# Mutating a nanobody against a DUF3617 family protein

The target is a DUF3617 family protein from Alphaproteobacteria, possibly just one domain of it. The site is a surface made mostly of β-strands, where aromatic side chains sit among charged and polar ones.

Target sequence: MFGQLRPGTWGIRERGEDRARRVCLRSERDLVQLRHRGQSCRRIVIEDNASAATIQYSCGGSGYGRTSIRRESPDLVQLRTDGFDGGAPFSFEAEGRRVGDCR

The binder is a 117-residue nanobody, starting from: EVQLVESGGGLVQTGGSLRLSCTASGSISRFAFMGWYRQVPGTQYELVAGILSFGVTYYEDSVKGRFTISRDNAKNTLYLQMNSLKPEDTGMYYCAGALFGTSALSWGQGTQVTVSS

Modelled complex:
């Protein structure tokens, strides 16, 4: 699935929020680890096909997560992520859309 | 609205065991997260144990190896098995859960656990 996404800057908008966060998509973890950005975490592929992926990740004592991503086009994904961040649970859906090149 | 009702609290001696139950009025498979929080008087709520919809568990360091969280989707029930109880485990224990798509918690009314010397 991730090889079907165009690299570049992506806007990630959580459901219910007006503003999108920007991320440079250099690797799959940039979309997978939205609440654990920049951390080197172990990843387990639960599913990965042409249109969808589900990745579970573990950052040791700092957190766990599972992210499901459905690709609608090379520039558009719908994602859901659930997990813990330092003992605080999170669960949200977001839309990711490519908006340009990385700087 | 999903209601959560705890049971199984009580008075127990140091070294004893209790099993807390939390029954939901609807399907617990709708929760992305469920957990047990405790409050010691004069302190904030503390997550003691949690479980994600995909089975990954969390335990506070002070209860690791003594407490086990589990759930039974068929019975819509979350459990906390508490072994080797200590006086420091005394507190009000609350069942809480977050539905998929939100981090907002639904809370039960709590069950008292008292561990005597």
């Amino acid at each position: 699935m991730f090889g079907q996404l165009r690299p570049g800057t992506w806007g990630i908008r959580e459901r219910g929020e007006d503003r999108a966060r920007r991320v440079c998509l250099r690797s799959e973890r940039d979309l997978v680890q939205l609440r654990h950005r920049g951390q080197s975490c172990r990843r387990i592929v639960i599913e990965d096909n042409a249109s969808a992926a589900t990745i579970q990740y573990s950052c040791g004592g700092s957190g766990y997560g599972r992210t499901s991503i459905r690709r609608e086009s090379p520039d558009l994904v719908q994602l859901r992520t659930d997990g813990f961040d330092g003992g605080a649970p999170f669960s949200f859906e977001a839309e990711g859309r490519r908006v340009g090149d990385c700087r | 609205e999903v209601q959560l009702v705890e049971s199984g609290g009580g008075l127990v001696q140091t070294g004893g065991s209790l099993r807390l139950s939390c029954t939901a009025s609807g399907s617990i498979s709708r929760f992305a997260f469920m957990g047990w929080y405790r409050q010691v008087p004069g302190t904030q709520y503390e997550l003691v144990a949690g479980i994600l919809s995909f089975g990954v568990t969390y335990y506070e360091d002070s209860v690791k190896g003594r407490f086990t969280i589990s759930r039974d989707n068929a019975k819509n029930t979350l459990y906390l098995q508490m072994n080797s109880l200590k006086p420091e485990d005394t507190g009000m224990y609350y069942c809480a859960g977050a539905l998929f798509g939100t981090s907002a918690l639904s809370w039960g009314q709590g069950t008292q656990v008292t561990v005597s010397s």

Numbering runs sequentially along each chain, with no antibody scheme. All structures here are modeled, and every statement about binding is a prediction drawn from those models rather than a measurement. Mutations are always in the binder, and each variant is built on and compared with the current lead, initially the starting design.

## Around target Asp82, Phe84 and Arg66

The first variant combines Ala32Arg and Phe33Gln in CDR1 with Ser103His in CDR3. Ala32 touches target Asp82, Phe33 lies against target Phe84 and Pro89, and Ser103 hydrogen-bonds to the backbone of target Ser91. We'd expect weaker binding than the current lead's. The variant has no reliable placement on the target. Losing a ring from a hydrophobic patch is a plausible cause, but the three mutations can't be separated.

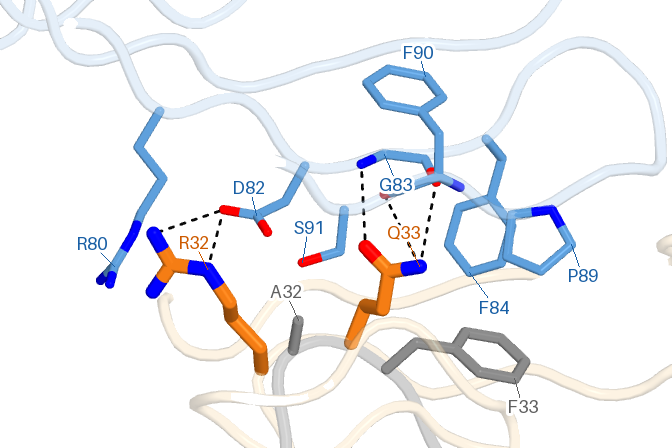
Phe33Gln and Ala32Arg near target Asp82, Phe84 and Pro89, with old side chains gray, new ones orange and target residues blue. Here and below, any dashes link polar atoms that lie close in one sampled model; some don't hold up in repeat predictions, and the text doesn't count them.

Leu52Ile changes a CDR2 residue that rests on target Gly83 and Phe84. This is predicted to weaken affinity, and the model no longer settles on a binding mode. Isoleucine is just as greasy but branches closer to the backbone, which suggests that shape matters here.

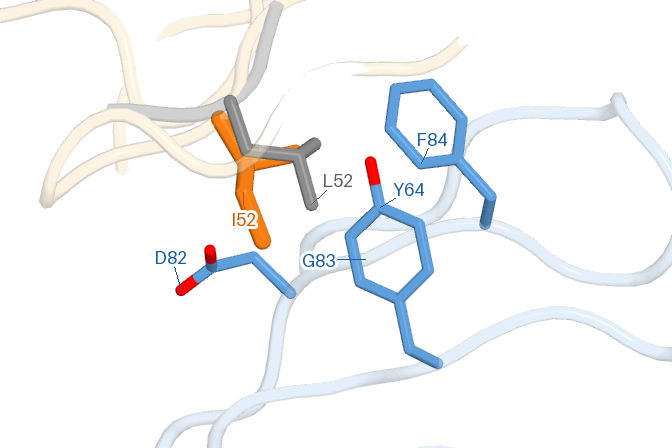
Leu52Ile beside target Tyr64, Gly83 and Phe84.

Phe54Ser replaces the CDR2 ring that lies over target Gln56 and Arg66. The predicted effect on binding is unfavorable, with no dependable complex to inspect. An aromatic face can stack on arginine and glutamine side chains, and serine probably leaves that surface uncovered.

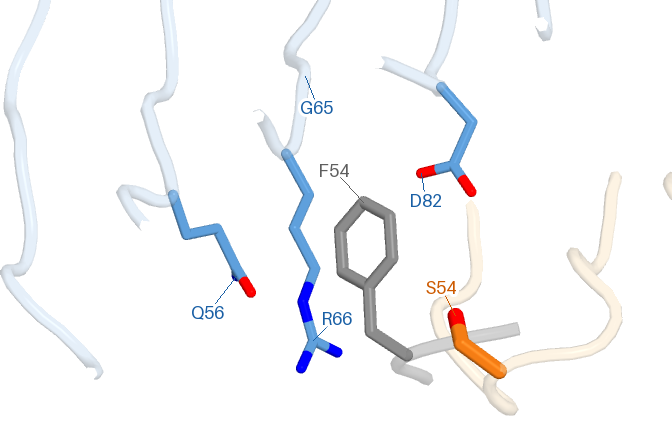
Phe54Ser with target Gln56, Gly65 and Arg66.

## The target's Ser91 strand and the neighboring patch

In CDR3, Gly101 forms a backbone hydrogen bond to target Ser91. For Gly101Ser, we'd expect weaker binding than the current lead's. The docking becomes uncertain, so contacts can't tell us why. A small polar side chain may restrict the loop while offering little in return.

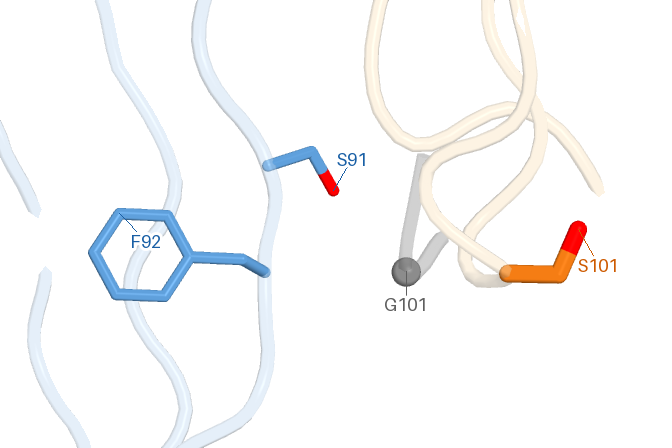
Gly101Ser next to target Ser91 and Phe92.

Gly101Thr puts a β-branched residue at that same link to target Ser91. The prediction is lower affinity, again without a trustworthy pose. Like serine, threonine brings a hydroxyl that may find no partner here.

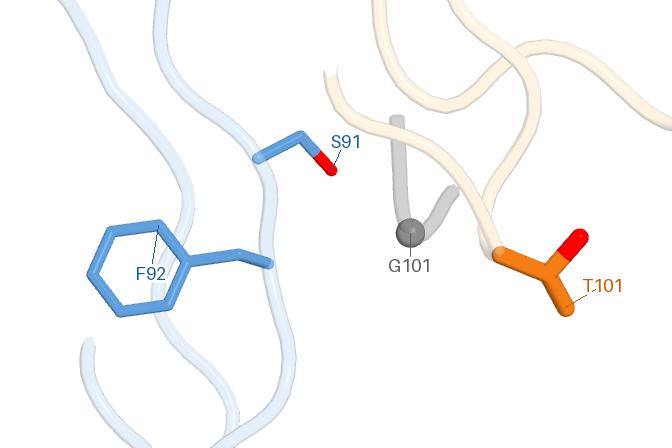
Gly101Thr next to target Ser91 and Phe92.

Back in CDR2, Leu52Tyr swaps the leucine on target Gly83 and Phe84 for an aromatic ring. Its computed effect on binding is unfavorable, and the binder's position is unresolved. Taken with the isoleucine result, this suggests a snug space that suits leucine's outline.

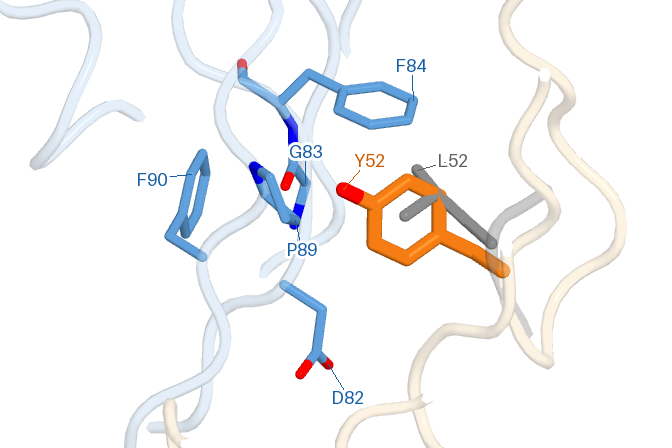
Leu52Tyr among target Asp82, Gly83, Phe84 and Pro89.

The next variant carries Phe54Asn, Gly101Asp and Ser103Tyr. Phe54 covers target Gln56 and Arg66, while Gly101 and Ser103 both hydrogen-bond to target Ser91. We'd expect it to bind more weakly than the current lead. No convincing complex emerges, and with both sides of the interface altered, no one mutation can take the blame.

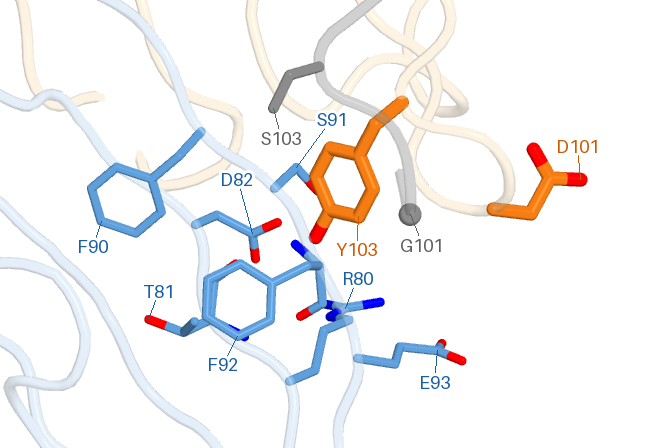
Ser103Tyr and Gly101Asp near target Arg80, Ser91 and Glu93, with the variant laid onto the earlier design's pose.

Phe33Met, Tyr58Leu and Phe100Met make three aromatic residues aliphatic. Phe33 touches target Phe84 and Pro89, Tyr58 touches target Phe84 and Gly87, and Phe100 touches target Arg80 and Asp82. The combination is predicted to reduce affinity, and its orientation on the target is unclear. Flexible chains may replace flat rings poorly at one or more of these positions.

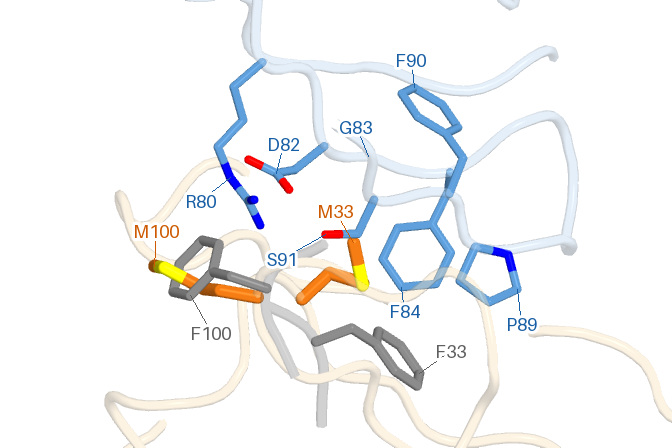
Phe33Met and Phe100Met with target Arg80, Asp82, Phe84 and Pro89.

Leu52Thr, Gly101Thr and Ser103Asn together alter the contact with target Gly83 and Phe84 and two residues bonded to target Ser91. The modeled effect is unfavorable, and no firm pose results. That fits the single mutations at 52 and 101, and says little about Asn103.

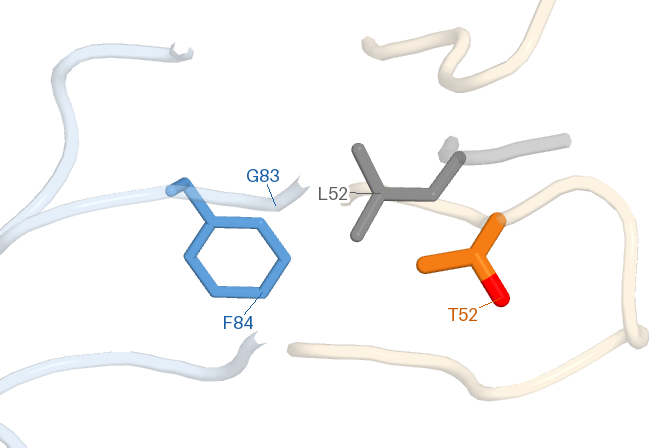
Leu52Thr against target Gly83 and Phe84.

Ser103Asp changes only the serine that bonds to the backbone of target Ser91. We'd expect weaker binding than the current lead's. The model can't place this variant with confidence. One possible reason is that aspartate, unlike serine, can't donate a hydrogen bond to a backbone carbonyl.

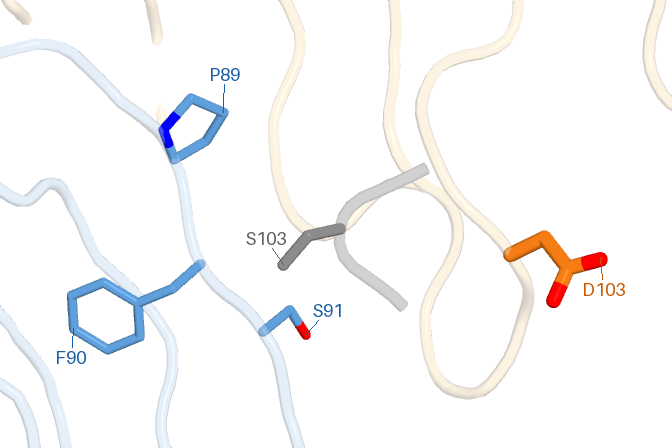
Ser103Asp near target Pro89, Phe90 and Ser91, with the variant laid onto the earlier design's pose.

## The target's Phe84 to Glu93 stretch

Tyr58Trp enlarges the CDR2 ring that contacts target Phe84 and Gly87. It is predicted to leave affinity about as it is, so the starting design remains the current lead. Trp58 keeps those contacts and adds a hydrogen bond to the backbone of target Gly86, while framework Leu47 loses touch with target Gly87. The gain and loss may simply cancel.

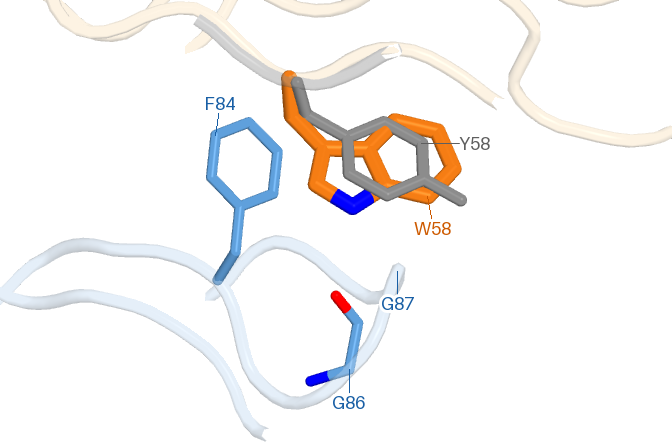
Tyr58Trp with target Phe84, Gly86 and Gly87.

Tyr58Ser comes next, together with Ala98Leu and Thr102Asn in CDR3. Tyr58 sits on target Phe84 and Gly87, Ala98 has no consistent contact, and Thr102 pairs backbone to backbone with target Ser91. The predicted effect is strongly favorable, and this variant becomes the current lead, with all three mutations carried forward.

Leu98 now reaches target Pro89, Phe90 and Ser91. Ser58 still touches target Phe84, but it and the binder's Leu47 both lose target Gly87, and Asn102 only grazes target Ser91. The new hydrophobic contact at 98 is a tempting explanation, though no variant isolates it.

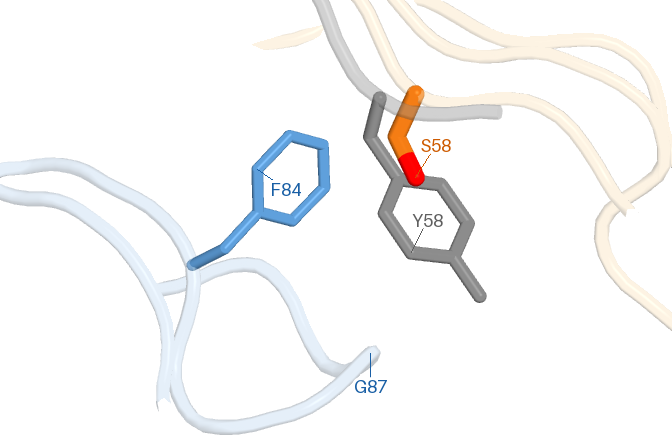
Tyr58Ser with target Phe84 and Gly87.

Phe33Asp, Ser53Val and Gly101Asp replace the ring on target Phe84 and Pro89, the serine that hydrogen-bonds to target Arg66, and the glycine bonded to target Ser91. We'd expect much weaker binding than the current lead's. The modeled complex loses its definition. A charge against a hydrophobic patch and the loss of a hydroxyl could both contribute.

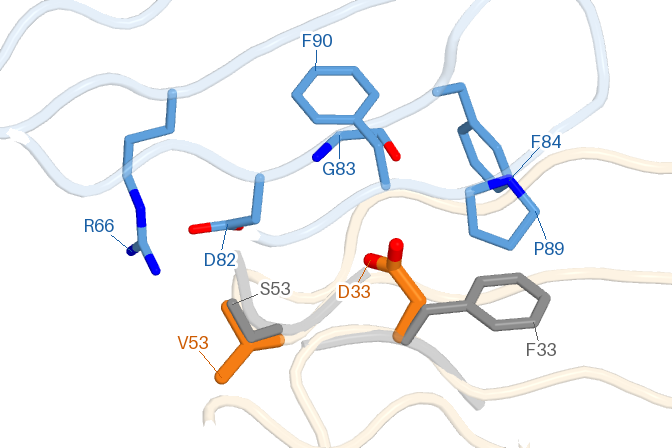
Phe33Asp and Ser53Val near target Arg66, Phe84 and Pro89, with the variant laid onto the earlier design's pose.

Gly101Leu adds a sizable nonpolar side chain where glycine offers just its backbone bond to target Ser91. This is predicted to improve affinity, and it joins the current lead. Leu101 keeps the bond and also lies against target Phe92 and Glu93. Elsewhere, the binder's Leu47 regains target Gly87 and its Phe54 loses a contact with target Asp82.

Glycine is therefore not essential here. Leucine probably reaches surface that serine and threonine are too short to cover, although those two were tried before the other CDR3 changes.

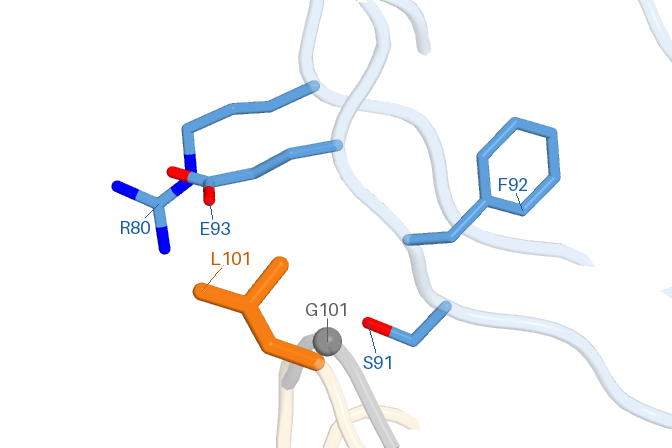
Gly101Leu with target Arg80, Ser91, Phe92 and Glu93.

## Target Arg66, Tyr64 and the Pro89 patch

Ser53Thr adds a methyl group to the CDR2 serine that hydrogen-bonds to target Arg66. The computed effect on binding is strongly unfavorable. Thr53 makes no consistent contact with the target, despite keeping a hydroxyl. The branch likely stops that hydroxyl from pointing where it needs to.

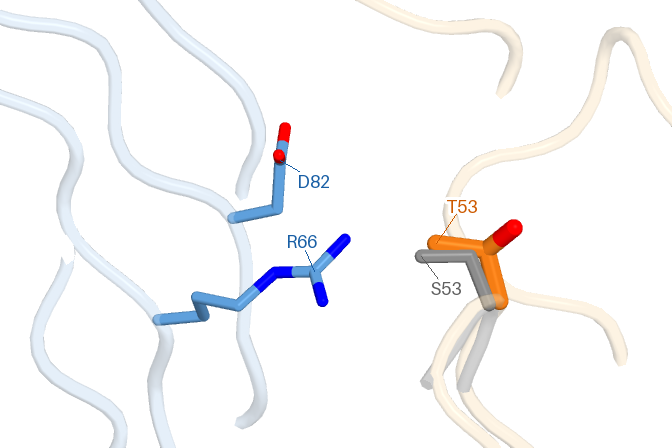
Ser53Thr near target Arg66 and Asp82.

Val56Leu lengthens the CDR2 residue touching target Tyr64. We'd expect weaker binding than the current lead's. Leu56 still touches that tyrosine, and the binder's Leu47 shifts from target Gly87 to Phe84. These contacts don't explain the drop.

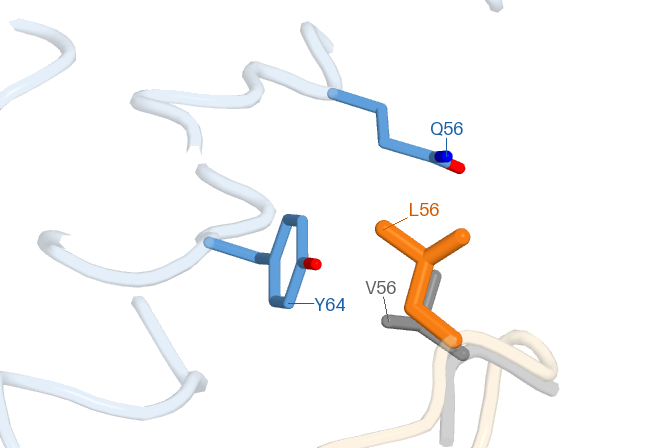
Val56Leu with target Gln56 and Tyr64.

Ser58Ile replaces the small polar residue now resting on target Phe84. It is predicted to raise affinity and is kept in the current lead. Ile58 contacts both target Tyr64 and Phe84, so it plausibly fills a hydrophobic gap between the rings. The binder's Ser53 also gains a hydrogen bond to target Asp82, and its Leu47 moves from target Gly87 to Phe84. That same shift accompanied Val56Leu, so it is unlikely to explain the gain by itself.

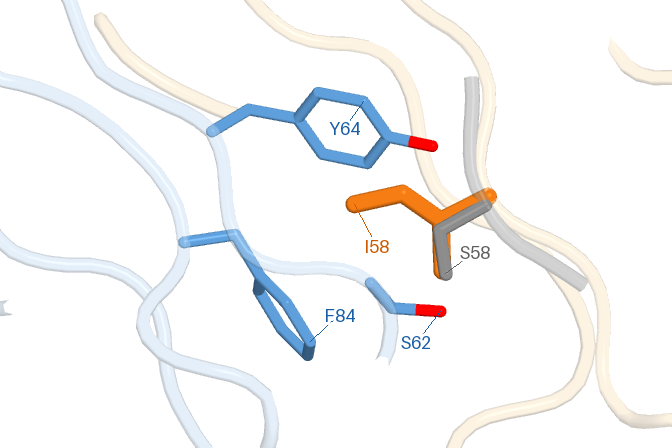
Ser58Ile with target Ser62, Tyr64 and Phe84.

Phe54Arg, Leu98Tyr and Leu99Ala are made together. In the current lead, Phe54 spans target Gln56, Tyr64, Gly65 and Arg66, Leu98 sits on target Pro89 and Phe90, and Leu99 just brushes target Ser91. The predicted effect is strongly unfavorable, with no credible pose. Arg54 might repel target Arg66, and Tyr98 might be too bulky, but neither is tested alone.

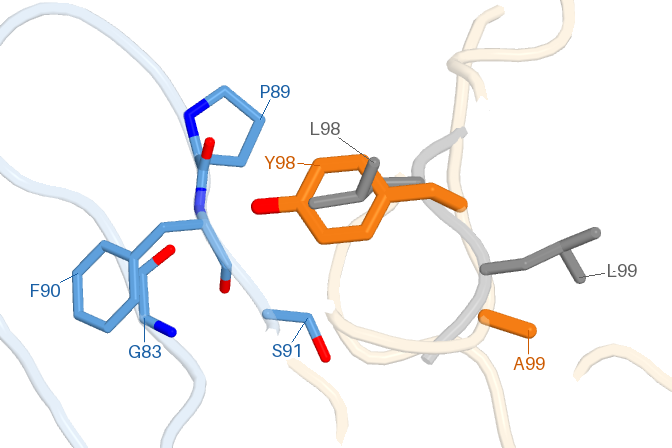
Leu98Tyr and Leu99Ala near target Pro89, Phe90 and Ser91, with the variant laid onto the earlier design's pose.

## What this target wants from a binder

The best design overall is the Ser58Ile variant, which differs from the start by Tyr58Ile, Ala98Leu, Gly101Leu and Thr102Asn. Its interface is modeled with confidence, and it is predicted to bind far more strongly than the starting design.

Final sequence: EVQLVESGGGLVQTGGSLRLSCTASGSISRFAFMGWYRQVPGTQYELVAGILSFGVTIYEDSVKGRFTISRDNAKNTLYLQMNSLKPEDTGMYYCAGLLFLNSALSWGQGTQVTVSS

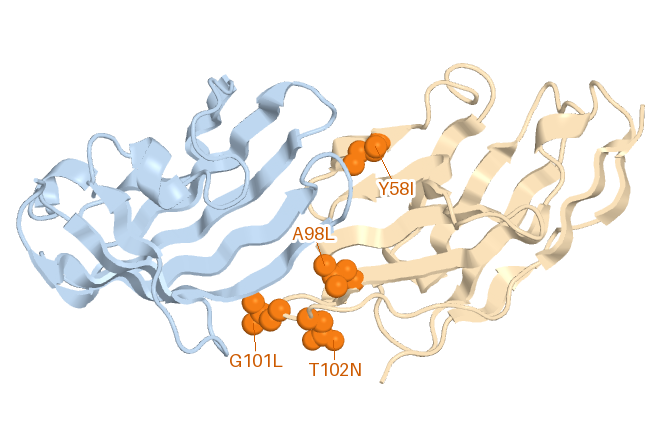
The whole final complex, with the target pale blue, the binder pale orange and the side chains that differ from the start as orange spheres.

The predictions favor well-fitted hydrophobic cover over target Tyr64 and Phe84, supplied by the binder's Phe33, Leu47, Leu52, Val56 and Ile58. Shape counts, since leucine beats isoleucine at 52 and valine beats leucine at 56. Around target Arg66, they favor an aromatic ring at 54 and a small, unbranched hydrogen-bonding residue at 53, where serine also reaches target Asp82. The binder's Ala32 and Phe100 touch that aspartate too, though neither was changed alone.

In CDR3, they favor leucine at 101, which keeps the backbone bond to target Ser91 while covering target Phe92 and Glu93. Leucine at 98, over target Pro89 and Phe90, also looks useful, on the evidence of combined mutations only.

The predictions argue against β-branching at 52 or 53, tyrosine at 52, small polar residues at 54 or 101, and aspartate at 103. Every variant that replaced Phe33 also scored worse, always alongside other changes, so that ring is safest left in place.